The surface covered by this nanobody ran from an acidic helical stretch and its neighbouring loop to a largely nonpolar patch where a helix met the strands. It belonged to a stress-response A/B barrel domain-containing protein from Kwoniella. Every structure and every verdict on binding here came from computation, not from experiment.

Target sequence: MVVYHIVAFKTKSAAGLEPLRQGFLALPEKCLHPKTGKPYITIARGGKQISSEGKDRGMQVCFVMEFENEDDLAYYIDEDPVHEKFKKQAGGEWDVLDVVAMDFNQGVY

Starting nanobody (VHH): EVQLVESGGGLVQAGGSLRLSCAASGFKFRISVMGWYRQAPGKQRVVVASIGVVGNTKYSNSVKGRFTISRDNAKNTVYLQMNSLKPEDTAVYYCAKITSRWKFPGFETKIYWGQGTQVTVSS

Computed backbone of the complex, before any changes:
């Protein structure tokens, strides 16, 4: 069952946003499945936070990823070395201060 | 809550074999990274082997070729088959659930531990 992975970031300054965006959107081509050696993130999209409702909690950019199944998402989250490097860069070089992450299957409540 | 219960430890002569089991509950076992760690007297707890969501395994150099980690998702159980045991394998062996999560300015590895099972290899 397809899994949607929603993530929003807050950085200390605007200087961190561009490398964060580039790094995140590069993950679909760089992250390779350990069994097949091929990309396994099927979609990645994102944009600047533009809601006027006052409920963004300071998040500045939001991304959506898709995975074919929960197993691929779990590998991405816990094991993928490319994703691990991205997380270190986000917190270190790019001054990410906070993350909101949510995972769901379409229509499952 | 995460519960991990190890079994199968004991005393064995060098060259012998043991099979450790870890019964897991309180979390989605199938999508969890599981592992075995060990702690020898006076030493730090160190990784022995891990098994990922899709069955991908990793081993420390000291146990490659001798130990095999496996999992049974239907039984929520992870195993460690230990062959060609040596006195230096003597340790308390811990089942582990290994989780990566954000902790700014980066991420952390959170490990949930079982209570451990003693393995003693006599020469």

Residues were numbered sequentially along each chain, without an antibody scheme. Each mutant was built on the running best, initially the starting design.

## Mutant 1: CDR1 and CDR2

I31->Y and V54->I enlarged two binder residues: I31 lay against target E70, and V54 against target H33 and K35. The result was a large predicted loss. No reliable binding pose emerged, so crowding could only be suspected.

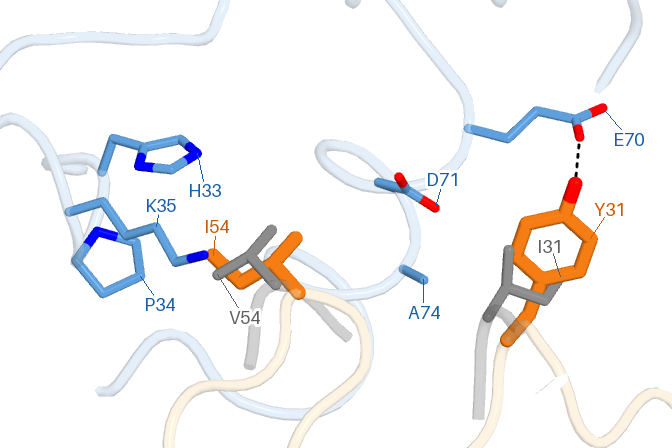
V54->I and I31->Y, with old side chains gray, new ones orange, and target residues, including H33, K35 and E70, blue. Only one of the repeated predictions is pictured each time, with dashes for its possible hydrogen bonds; the discussion ignores those that don't recur across predictions.

## Mutant 2: CDR2 and CDR3

V54->S shrank the residue beside target H33 and K35, while F107->W enlarged a ring resting on target E84, K87 and K88. This pair gave a predicted gain and became the running best.

S54 kept K35, W107 lay against target K87, A90 and V99, and binder T99 gained a hydrogen bond to target D78. The larger ring may have suited the nonpolar patch, though neither mutation was tested alone.

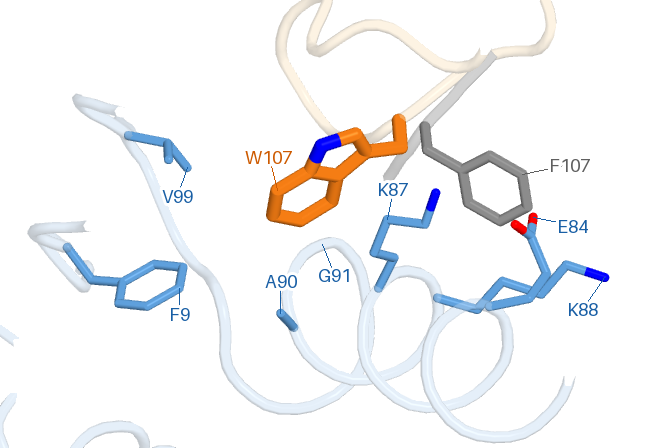
F107->W beside target E84, K87, K88, A90 and V99.

## Mutant 3: CDR2 and CDR3

V53->H changed a residue that touched target D71 and hydrogen-bonded through its backbone to E79; W102->M removed a ring from target V96 and V99. The mutant was expected to be a far weaker binder. It could not be placed with confidence, leaving the cause open.

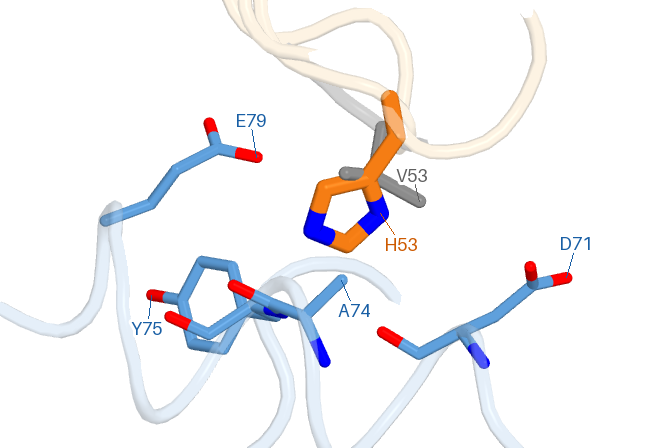
V53->H among target D71, A74, Y75 and E79.

## Mutant 4: CDR1 and CDR2

F29->L altered a residue with no lasting target contact, and N56->S shortened one that hydrogen-bonded to target E79. A predicted gain followed, and both were carried forward.

L29 still made no steady contact, and S56 only grazed E79. Nearby packing rearranged, with binder I31 and V53 reaching target A74, but the contacts did not clearly explain the gain.

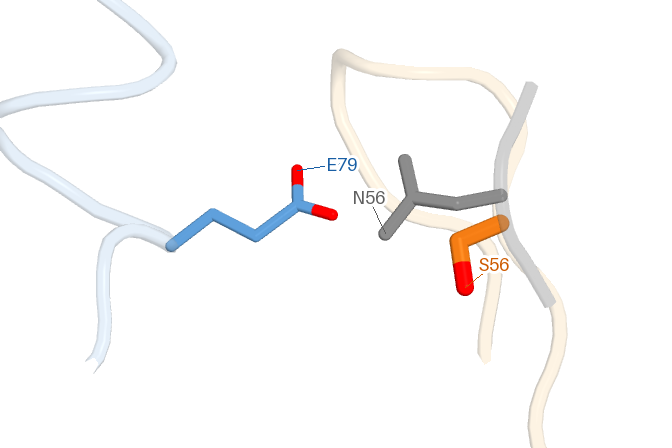
N56->S beside target E79.

## Mutant 5: CDR1

K28->R exchanged one positive side chain for another in a salt bridge with target E70. It brought a predicted loss. R28 still formed the bridge, so the contacts offered no explanation; conserving charge was not enough.

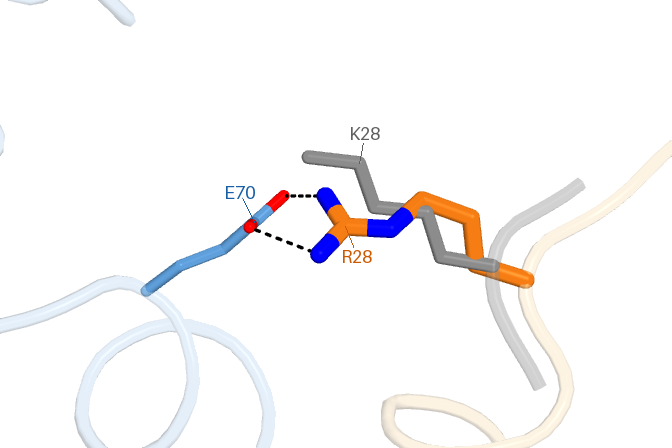
K28->R beside target E70.

## Mutant 6: CDR1 and CDR2

R30->N replaced an arginine salt-bridged to target E70 and D71. S54->V replaced a serine that touched target P34 and Y75 and hydrogen-bonded to E79. The predicted loss was large.

N30 merely brushed D71, and V54 touched target P34 and K35 without bonding to E79. Giving up polar partners for these carboxylates probably contributed.

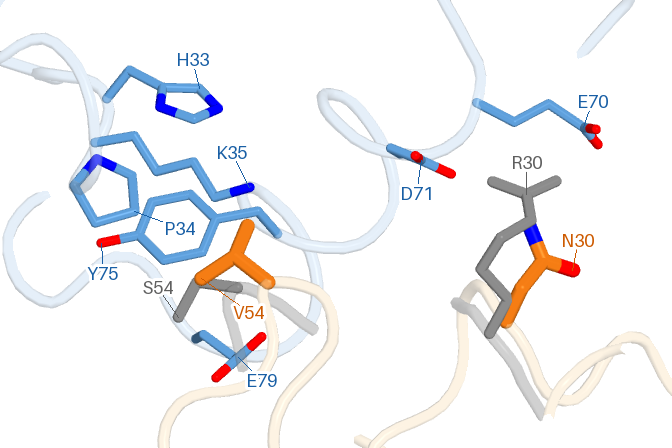
S54->V and R30->N with target P34, K35, E70, D71 and E79.

## Mutant 7: CDR3

F104->V put a small branched side chain in place of a ring lying on target L97. This alone caused a large predicted loss.

V104 touched target V96 and the pose shifted. Binder W102 left target V96 and L97 for F9 and K87, and binder T99 lost its bond to target D78. The phenylalanine probably helped position the whole loop.

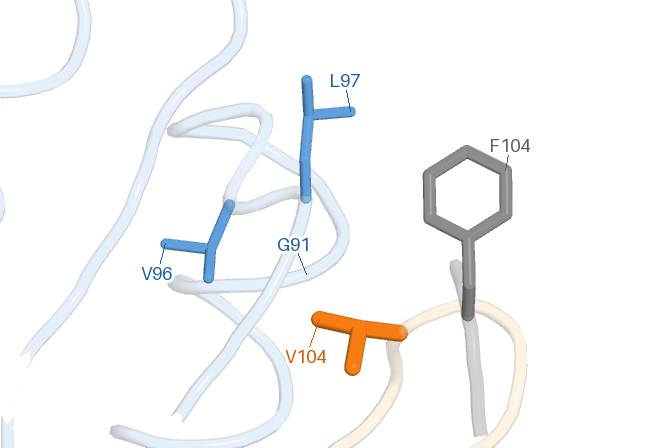
F104->V near target G91, V96 and L97.

## Mutant 8: CDR3

W107->E put a negative charge where tryptophan had covered target K87, A90 and V99. A much weaker binder was expected, and no dependable pose was found. Despite the nearby lysine, glutamate was probably a poor substitute, since it offers little nonpolar surface and is costly to remove from water.

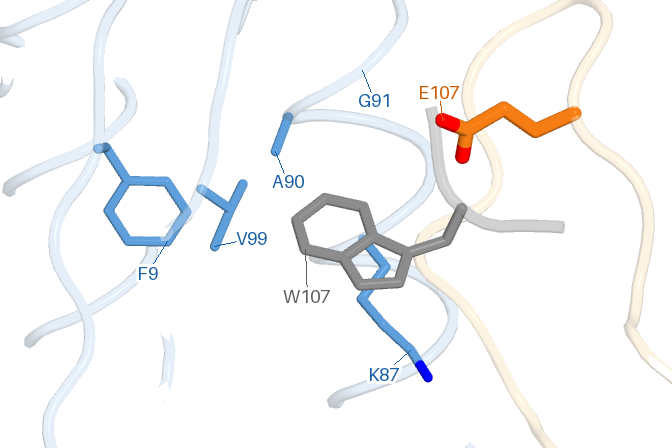
W107->E, laid onto the earlier design's pose, near target F9, K87, A90 and V99.

## Mutant 9: CDR1 and CDR2

I31->R and S54->Q introduced long polar side chains. I31 had contacted target E70, D71 and A74, and S54 had contacted target P34, Y75 and E79. Together they produced a large predicted loss. The pose was too uncertain to show why, but adding positive charge near acidic residues did not guarantee a gain.

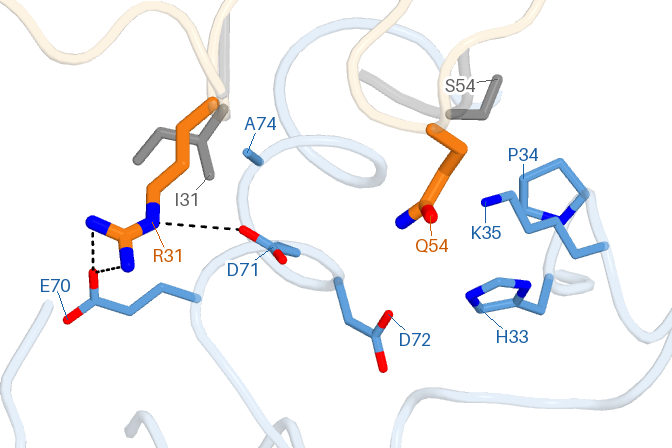
S54->Q and I31->R near target P34, E70, D71 and A74.

## Mutant 10: CDR1 and CDR3

R30->H replaced the arginine bridging target E70 and D71, and W107->F reduced the ring on target K87, A90 and V99. This mutant was expected to bind far more weakly and had no trustworthy pose. Histidine, mostly uncharged at neutral pH, may have lacked the needed attraction, though the smaller ring could also have mattered.

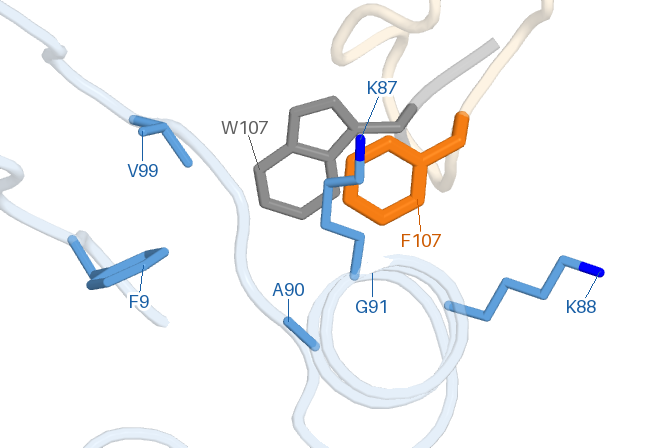
W107->F beside target F9, K87, A90 and V99.

## Mutant 11: CDR1

K28->H changed the lysine paired with target E70, while I31->N made the residue against target E70, D71 and A74 polar. The outcome was a large predicted loss. Charge and packing may both have suffered, but no reliable pose was available to check.

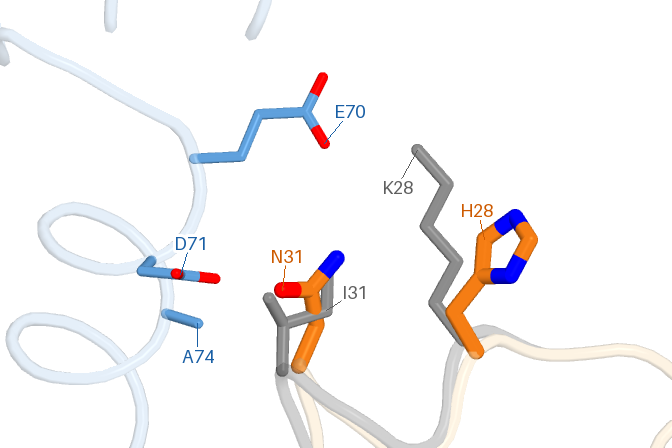
I31->N and K28->H near target E70, D71 and A74.

## Mutant 12: CDR1 and CDR2

I31->V trimmed the side chain on target E70, D71 and A74, and S56->D added charge where serine grazed target E79. The mutant was expected to be a weaker binder.

V31 no longer reached A74, and D56 had no steady partner. Reduced packing or repulsion from E79 could have been responsible.

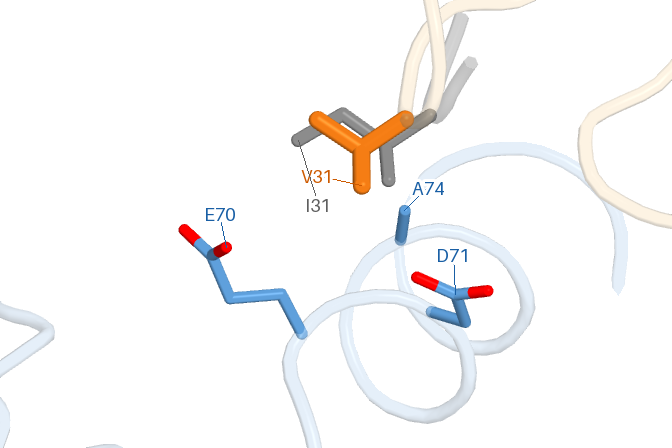
I31->V beside target E70, D71 and A74.

## Mutant 13: CDR2

S54->Y placed a large aromatic residue where serine touched target P34 and Y75 and bonded to E79. It yielded a predicted gain and became the running best.

Y54 nestled against target H33, P34, K35, D71 and Y75, and hydrogen-bonded to H33 and D72, including the D72 backbone. Tyrosine apparently suited this junction of loop and helix because it combined a broad ring with a polar tip.

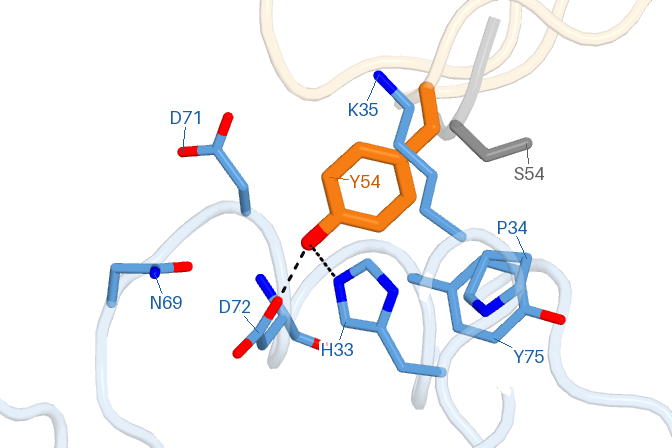
S54->Y among target H33, P34, K35, D71, D72 and Y75.

## Mutant 14: CDR2

G52->Y added a bulky side chain where glycine scarcely met target E79. A predicted loss resulted, although Y52 now rested against E79. The contacts did not explain this; the ring may have strained the loop or screened the carboxylate from water.

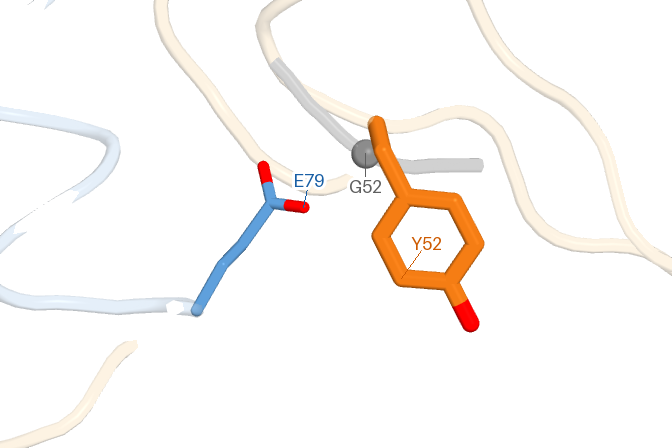
G52->Y beside target E79.

## Mutant 15: CDR3

W102->H and W107->V shrank two tryptophans, the first lying along target V96 to V99, the second on target F9, K87, A90 and V99. Weaker binding was expected.

H102 moved to target F9, F86 and K87 while keeping V99, and V107 touched only target K87 and K88. Thinner coverage of the nonpolar patch was the likely cost.

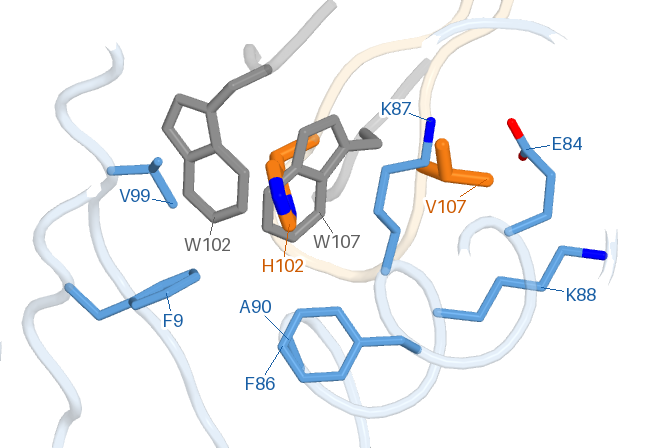
W102->H and W107->V near target F9, F86, K87, K88 and V99.

## Mutant 16: CDR1 and CDR2

I31->T altered the residue on target E70 and D71, and Y54->T removed the ring spanning target H33 and D72. This was a large predicted loss.

T31 kept its neighbours and added target A74, whereas T54 made only a backbone hydrogen bond to target K35. That suggested the missing tyrosine mattered, although its effect was not isolated here.

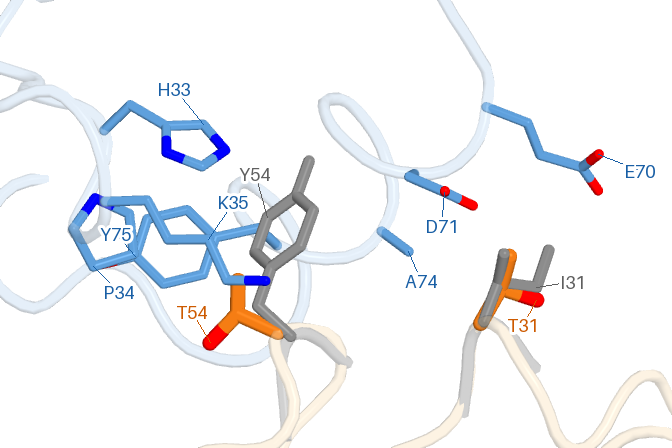
Y54->T and I31->T with target H33, K35, E70, D71 and A74.

## Mutant 17: CDR2

G52->S modified the glycine at the edge of target E79, and Y54->K replaced the tyrosine bonded to target H33 and D72. The pair was expected to make a far weaker binder.

S52 hardly reached E79, and K54 touched only H33. A flexible lysine probably could not reproduce the tyrosine's packing and hydrogen bonds.

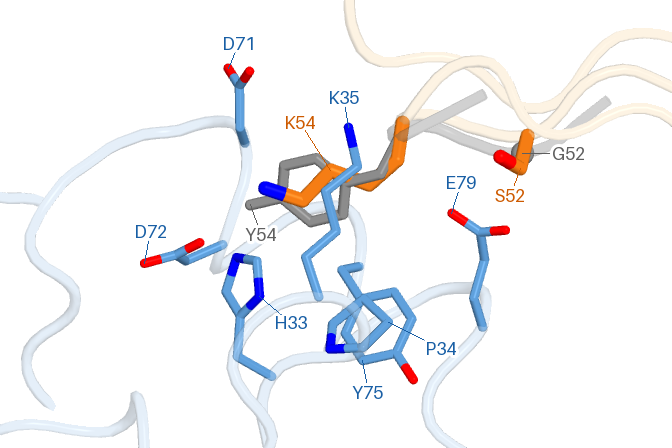
Y54->K and G52->S near target H33, D72, Y75 and E79.

## What the predictions favored

Mutant 13 was the overall best, carrying F29->L, V54->Y, N56->S and F107->W relative to the start. It represented a large predicted gain, with a confidently modelled interface.

Final sequence: EVQLVESGGGLVQAGGSLRLSCAASGFKLRISVMGWYRQAPGKQRVVVASIGVYGSTKYSNSVKGRFTISRDNAKNTVYLQMNSLKPEDTAVYYCAKITSRWKFPGWETKIYWGQGTQVTVSS

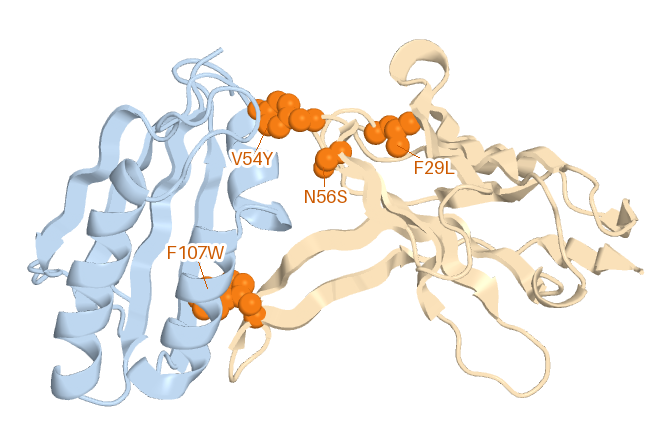
The final complex, with the target pale blue, the binder pale orange and side chains that differ from the start as orange spheres.

In CDR1, the predictions favored lysine at 28 and arginine at 30 facing the target's acidic E70 and D71, with isoleucine at 31 packed alongside. In CDR2, they favored tyrosine at 54 between the target's H33 loop and D72 helix, and glycine over tyrosine at 52. Binder V53, T99 and S100 supplied hydrogen bonds to target E79, D78 and K87. In CDR3, they favored large aromatic side chains, W102, F104 and W107, over the target's patch around F9, A90 and V96 to V99.

The changes to avoid, each tested alone, were arginine at 28, tyrosine at 52, valine at 104 and glutamate at 107. Replacing binder R30, I31, V53 or W102 also went with predicted losses, but always alongside another mutation, so those warnings were less certain.